# Shaping a minibinder against a bacterial aspartyl protease

The target is a bacterial aspartyl protease, possibly a single domain of it: MGLTTVDLEVANPSDITRWESVECLVDSGATYSVIPASVLDALGIRPIAEQEFRLANGDRIRRRKGSAAYRYGEHIGGADVIFGEDGDANLLGVMTLEALGLALDPLRRELRELPMLLSSAEECGAELRQCLDSLETLGARDPGRSAPVHEQGKMTEGQP

The starting minibinder: PSIEQYEIMLSIAENNMDNPELFYEIMADLWERHKDNPEFRRIYRRNVRRVKRKVERRLRRRQ

Backbone model:
């Protein structure tokens, strides 16, 4: 089976009226997608963190990381993105595929719908289940007001 | 924000499911910021249920 490339559309999550098409190698061994920094900069995507990578020779490199919107055909989603530097391949990684609801079909060399989460549920299943139960409870609340003020003093927003 | 932007925001948050504490914090922040919008509430609830169902099926297969 040879390598699989696709045209992946990329946008700033804050402005989904502007999309840039990038040819990417589909890489089920890569966690994150890698998109040229020039493309991400032109879309106004700002880095918010760095990600360390270990190369096959043992060297470590760091790359800037941000968030991007992705589209492939009728599939749309959002995921982290690595700002690719000169010499980096353009990659479509596993987290982006899962966000799009897709997986690689290596026999047909094409992306197809994938109905299941693959990796994260196995390692954190019970904790993730409890988290999802808590999030479901949160979403069932009547959203009319902030939390009741039975506590001492005002609480800052975002405290769980 | 449009329906598609809400879907993208929630999709980005779901990249953190390997760290459930962080995932909760991000999702709860999105709820607090956008809960007054009925379309956000609908999409949030649908997505949480969808992910929860997928996780529950995965855990059952391991038994």
């Amino acid at each position: 089976m040879g390598l699989t490339t696709v045209d992946l559309e990329v946008a700033n999550p804050s402005d989904i009226t502007r999309w840039e098409s990038v040819e990417c190698l589909v890489d089920s061994g890569a966690t994150y997608s890698v998109i040229p920094a020039s493309v991400l900069d032109a879309l106004g995507i700002r880095p918010i963190a760095e990600q360390e990578f270990r190369l096959a020779n043992g060297d470590r490199i760091r790359r800037r990381k941000g968030s991007a919107a992705y589209r492939y055909g009728e599939h749309i989603g959002g995921a982290d993105v690595i700002f690719g530097e000169d010499g980096d391949a353009n990659l479509l990684g596993v987290m982006t595929l899962e966000a799009l609801g897709l997986a690689l079909d290596p026999l047909r060399r094409e992306l197809r719908e994938l109905p299941m989460l693959l990796s994260s549920a196995e390692e954190c299943g019970a904790e993730l289940r409890q988290c999802l139960d808590s999030l479901e409870t949160l979403g069932a609340r009547d959203p009319g007001r902030s939390a009741p003020v039975h506590e001492q003093g005002k609480m800052t927003e975002g405290q769980p | 924000p449009s329906i598609e932007q809400y879907e993208i925001m929630l999709s980005i948050a779901e990249n953190n499911m390997d760290n459930p504490e962080l995932f909760y914090e991000i999702m709860a922040d999105l709820w607090e910021r956008h809960k007054d919008n009925p379309e956000f509430r609908r999409i949030y609830r649908r997505n949480v249920r969808r992910v929860k169902r997928k996780v529950e099926r995965r855990l059952r297969r391991r038994q």

Every structure and binding outcome here is a computed prediction, with no experimental measurement behind it.

## Along the target's helix and its margins

The first candidate makes the replacement F23E in the binder's second helix, where phenylalanine rests against L128, C131, L132 and L135 of a target helix. Computed binding goes down sharply. No reliable bound arrangement emerges, probably because a charged carboxylate is costly to bury in such a greasy patch. The starting design remains the template, the best design so far and the one each candidate is built on.

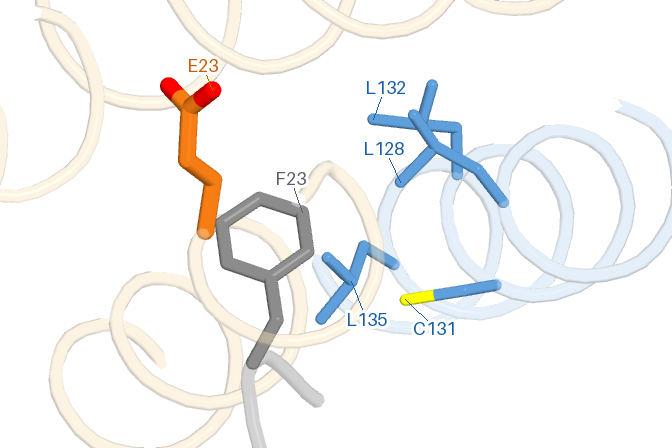
F23E overlaid on the template's pose by target L128, C131, L132 and L135, with the old side chain gray, the new one orange and target residues blue. These views use one predicted model apiece and draw its polar contacts as dashes; some don't hold up in repeat predictions, and the text doesn't count them.

R58K changes a third-helix arginine that touches target L118 and forms a salt bridge with target E122. Computed binding holds about level, and the template stays. Lysine only grazes target L118 and S119, which suggests the salt bridge is worth little.

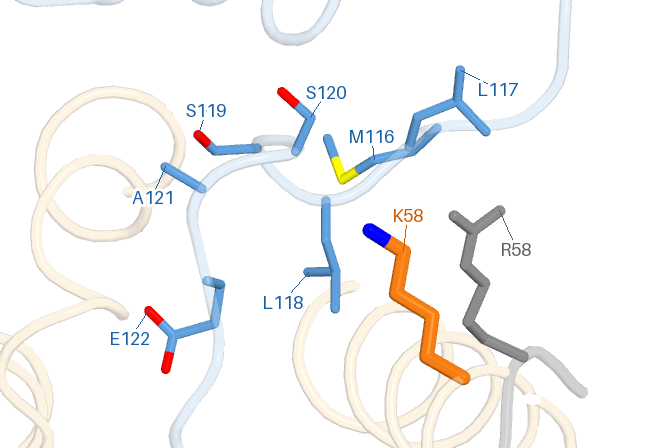
R58K beside the target stretch from M116 to E122.

Next come Q5V and P20D. The binder's Q5, in the first helix, hydrogen-bonds to the backbone of target P13 and S14 and touches I16, while its P20, in the second, meets target C124, E127 and L128. The pair comes out behind in the prediction, with no dependable pose. Valine cannot make glutamine's side-chain hydrogen bonds, and aspartate may repel target E127; either could be responsible.

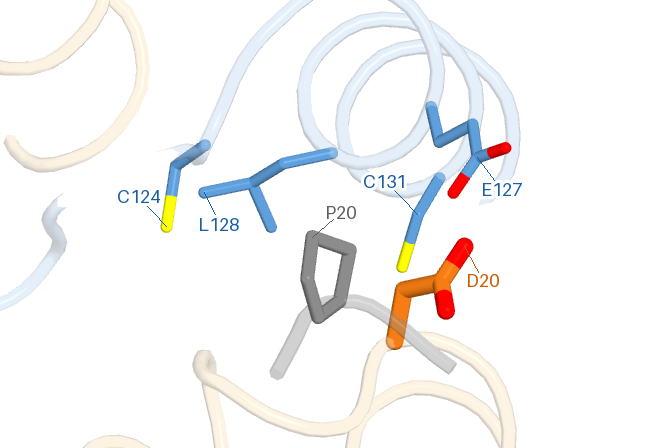
P20D with target C124, E127, L128 and C131.

N15K replaces a first-helix asparagine that hydrogen-bonds to the backbone of target G78 and touches A79 and M95. Its partner, E56R, reverses a third-helix negative charge close to target D133. Computed binding goes down, and the binder cannot be placed with confidence. Since arginine ought to suit a nearby aspartate, losing the asparagine's bond is the more plausible cause, though the two are not separated.

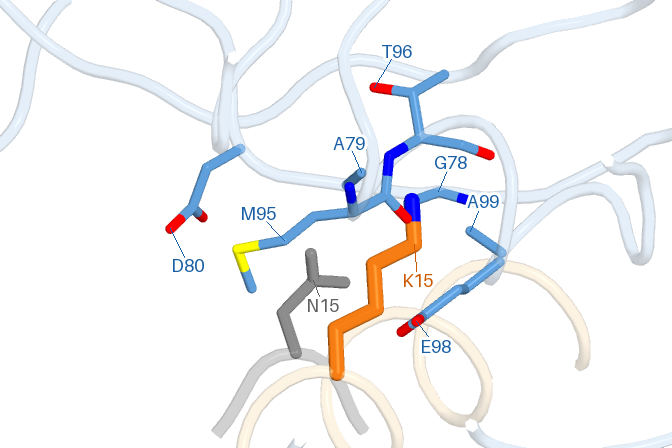
N15K overlaid on the template's pose, near target G78, A79, D80 and M95.

K54I and E56Y both alter the third helix, where the lysine lies against target M116 and the glutamate sits near target D133. The prediction is essentially a tie, so neither is kept. Isoleucine still meets M116, while tyrosine leans on target R129 and hydrogen-bonds to D133. Tidier local chemistry brings no evident net gain.

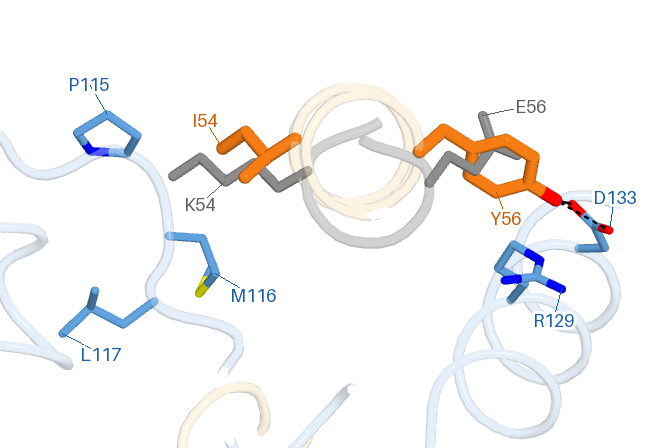
K54I and E56Y with target M116, R129 and D133.

S2V changes a serine near the binder's N-terminus that brushes target I16, and W31L shrinks a second-helix tryptophan lying over target L138 and G139. This candidate falls behind in the prediction and has no trustworthy pose. Leucine may cover the end of the target helix less well than a broad ring, although S2V could contribute.

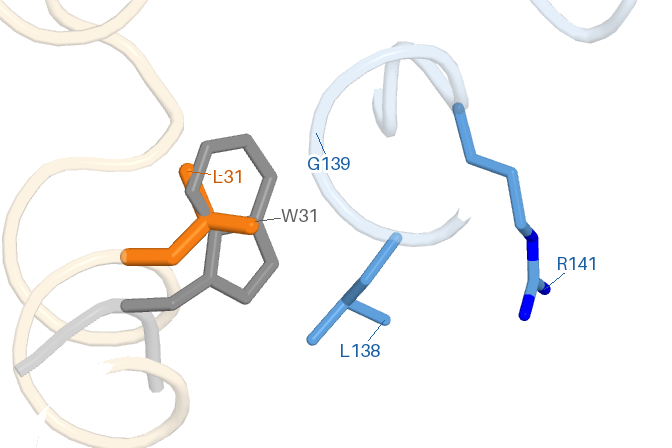
W31L near target L138, G139 and R141.

## The target's strands and the loop around S14

N16F puts an aromatic ring in the first helix, in place of an asparagine with no consistent target contact. Computed binding goes up by a wide margin, and this becomes the template. Phenylalanine settles onto target S67, G78 and A79, small strand residues that probably leave room for a flat, nonpolar ring. The whole binder also shifts: its M9 gains target S14, D15 and I16, while its I8, S11 and I12 give up some earlier contacts.

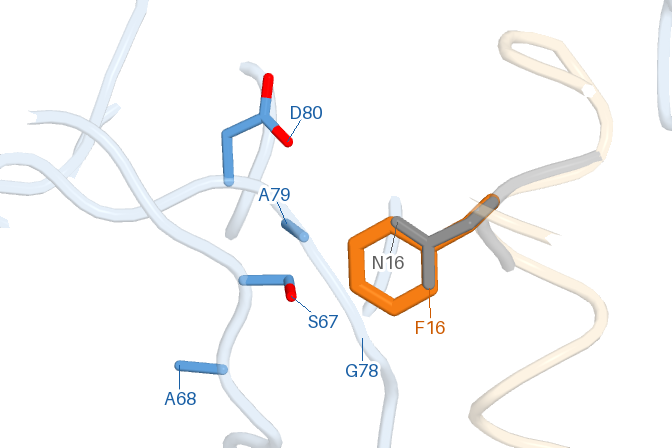
N16F by target S67, G78 and A79, with the old binder overlaid on the new pose.

In the second helix, E25S replaces a glutamate that skims target I48, and H34Y a histidine hydrogen-bonded to the backbone of target S14. The candidate comes out ahead in the prediction, so both replacements join N16F in the template. Serine has no lasting contact, and tyrosine keeps the backbone bond. Farther off, binder V55 gains target C124 and binder L59 leaves target G125. These contacts do not reveal which replacement helps.

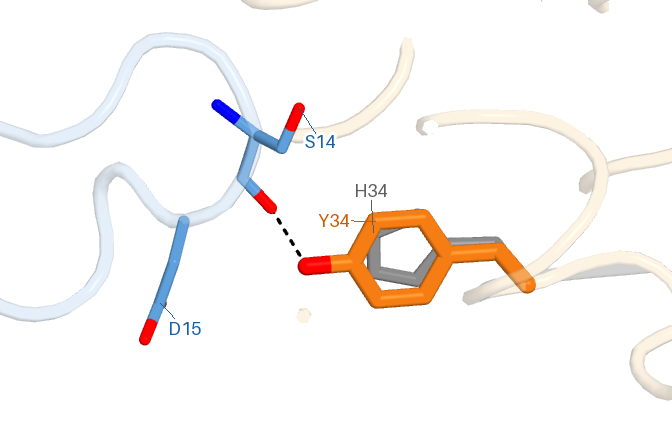
H34Y beside target S14 and D15.

M9Y and Y24A act on separate patches. The first-helix methionine lies along the target loop from P13 to I16, and the second-helix tyrosine covers target C131, S134 and L135. Computed binding drops steeply, and no convincing pose remains. A rigid ring may fit the loop poorly, alanine may leave the helix uncovered, or both.

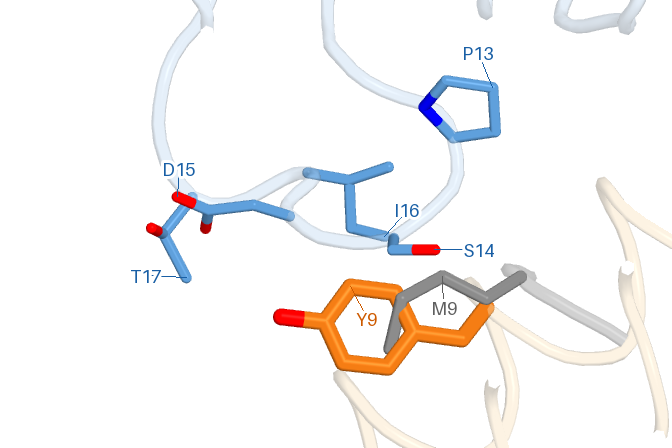
M9Y against the target loop from P13 to T17.

## The rim of the interface

R41H swaps a third-helix arginine that rests on target P143. In the prediction, it comes out behind. Histidine still touches that proline, and binder E56 even gains a salt bridge to target R129, so the contacts leave the decline unexplained.

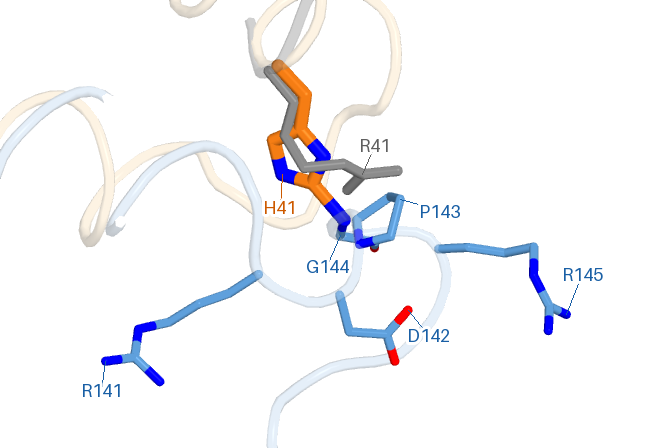
R41H with target P143 and its neighbors from R141 to R145.

P1T changes the binder's first residue, which sits against target T17, while A28L enlarges a second-helix alanine just within reach of target L135 and L138. Computed binding goes far down. Threonine loses its hold on T17, and leucine makes no more contact than alanine did. The lost contact or awkward extra bulk could be to blame.

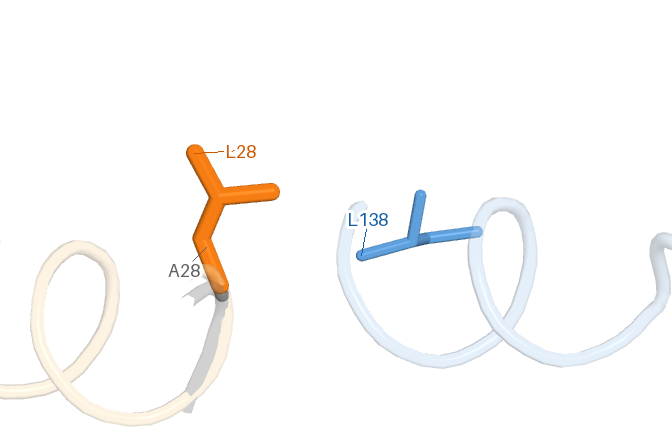
A28L next to target L138.

## Across the strands, loop and helix

F16Y adds a hydroxyl to the binder ring that lies on target S67, G78 and A79. The candidate lands far behind in the prediction. Tyrosine finds no stable contact, the pose moves, binder M9 loses target S14 and I16, and binder I12 loses target A69. The site seems to lack either the room or a polar partner for the hydroxyl.

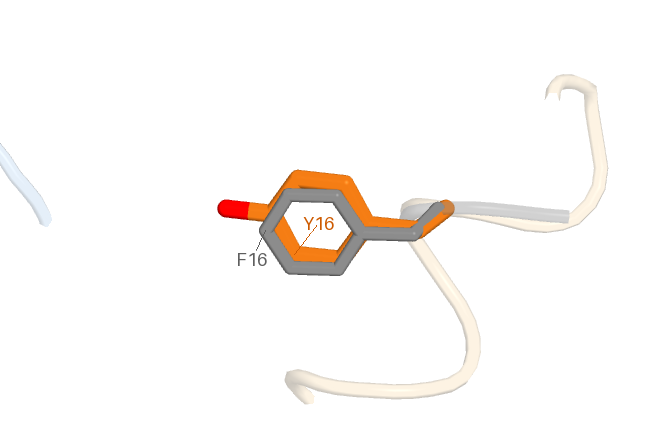
F16Y with the old binder overlaid on the new pose and no target residue near enough to draw.

L30Q replaces a second-helix leucine touching target S14, and L59F a third-helix leucine that grazes target C124 and R129. Together they send computed binding down. Glutamine keeps S14 and bonds to the backbone of target P13, while phenylalanine reaches target G125. However, binder Y34 trades its bond to target S14 for one to D15, and binder Q5 and V55 lose contacts. The new interactions may not repay that rearrangement.

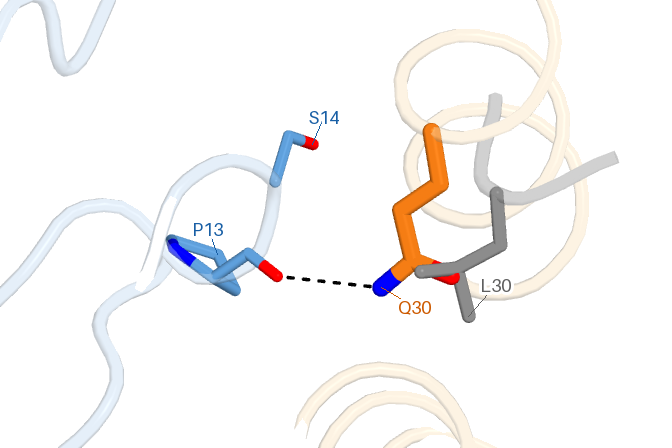
L30Q beside target P13 and S14.

M9V shortens the side chain spanning target P13 to I16, and V51M lengthens a third-helix one that meets target L132. The prediction puts this pair far behind. The new methionine retains L132, but the new valine reaches only I16, and binder I8 slips off target I76. Reduced coverage of the loop is a reasonable explanation, though V51M may share the blame.

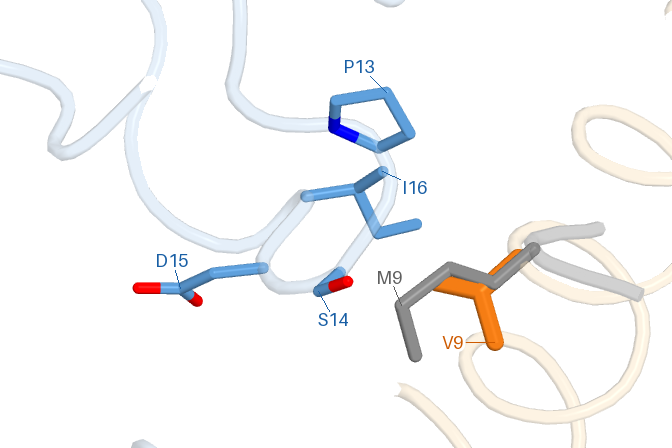
M9V with target P13, S14, D15 and I16.

F16T removes the ring from target S67, G78 and A79, while R58W replaces an arginine that now only brushes target E122 and C124. Computed binding falls heavily. Threonine makes no persistent contact, and tryptophan hardly reaches E122. The pose shifts, and binder M9 and I12 lose the same contacts as with F16Y, pointing to the missing phenylalanine as the likelier cause.

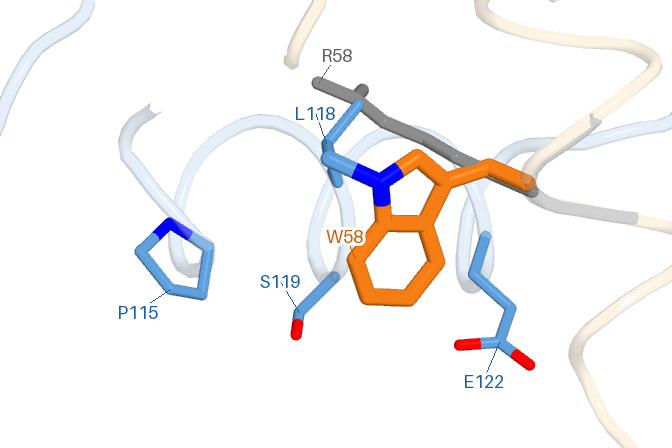
R58W near target P115, L118, S119 and E122, with the old binder overlaid on the new pose.

P20I and V48F both add bulk facing the target helix, where the proline meets target E127 and L128 and the third-helix valine meets target L135 and E136. This candidate comes out a long way behind in the prediction. Isoleucine adds target C124 and C131, and phenylalanine adds target L132. Yet binder Y44 loses its backbone bond to target L135, and binder R45 and V51 lose packing, as though the larger side chains prop the surfaces apart.

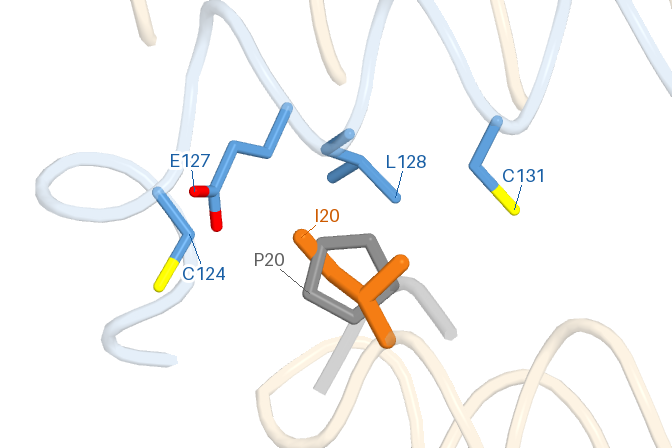
P20I among target C124, E127, L128 and C131.

## The loops around target S14 and E122

R33Q alters a second-helix arginine lying against target S14. Computed binding goes down markedly. Glutamine hydrogen-bonds to the S14 backbone, but binder D29 loses its own bond to that serine, and binder V55 leaves target C124. Arginine may help position D29, one helical turn away, though the contacts hardly explain so large a drop.

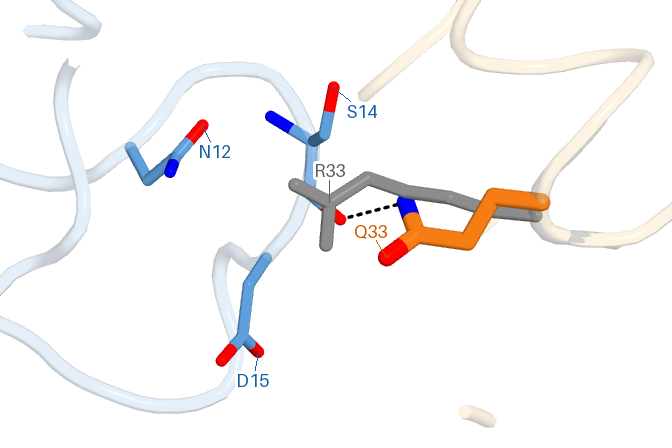
R33Q near target N12, S14 and D15.

I8M changes a first-helix isoleucine touching target I16 and I76, and comes with L59F, at the leucine that skims target C124 and R129. The pair finishes behind in the prediction. Methionine keeps both partners, while phenylalanine only grazes R129. As in the earlier L59F candidate, binder V55 loses target C124, so the ring may disturb its neighbor; methionine's flexibility could also carry a cost.

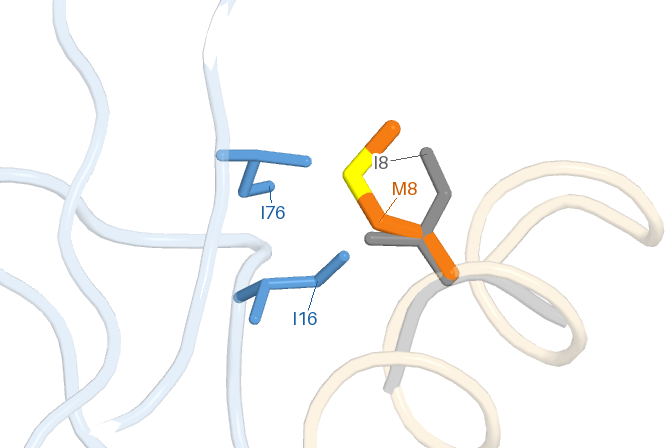
I8M with target I16 and I76.

R62L replaces an arginine near the end of the third helix, in faint contact with target E122, E123 and C124. Computed binding is about unchanged, and the template stands. Leucine rests against E122, suggesting that this peripheral position does not need a positive charge.

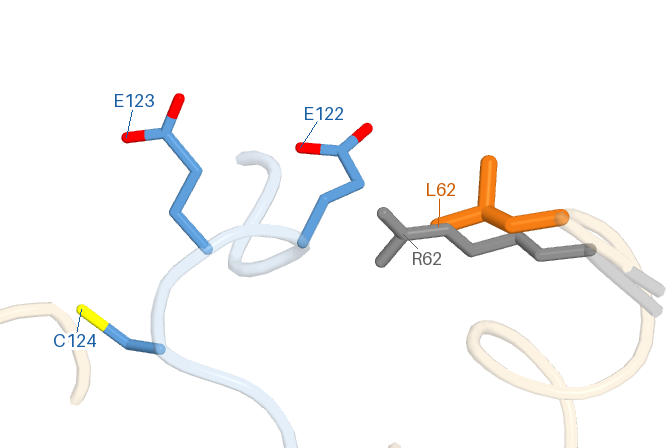
R62L beside target E122, E123 and C124.

## What this target wants from a binder

The best design carries N16F, E25S and H34Y, and comes out far ahead of the start in the prediction, with a confidently modelled interface: PSIEQYEIMLSIAENFMDNPELFYSIMADLWERYKDNPEFRRIYRRNVRRVKRKVERRLRRRQ

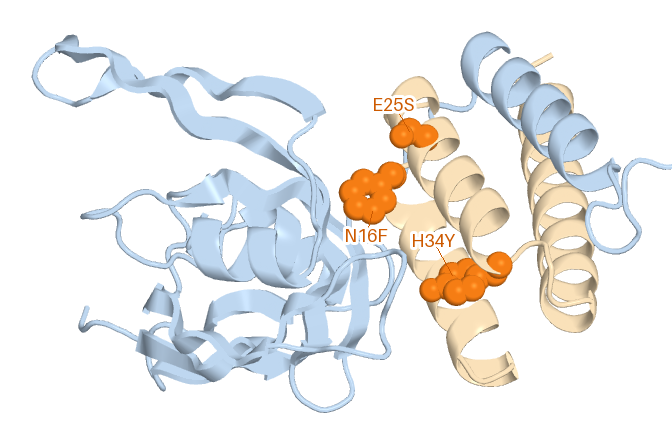
The final complex, with the target pale blue, the binder pale orange and the side chains changed by N16F, E25S and H34Y as orange spheres.

The predictions most clearly favor two phenylalanines on the binder. F16 covers target S67, G78 and A79, where even tyrosine fares much worse. F23 sits on target L128, C131, L132 and L135, a hydrophobic patch where glutamate is strongly disfavored.

Along that target helix, the favored binder keeps aromatic Y24 and W31 and compact P20, A28, V48 and V51. Elsewhere it keeps a long, flexible M9 against the target's S14 loop, and N15 bonded to the backbone of target G78. These preferences are less certain because they come from paired replacements, as does the benefit of S25 with Y34. Single replacements support keeping binder R33 and R41, whereas positions 54, 56, 58 and 62 each tolerate at least one alternative.

The predictions argue against putting polar groups on the two phenylalanine sites or adding bulk where the helices already meet. They also give little reason to chase an extra contact for its own sake, since several candidates gain one, lose others elsewhere and come out behind.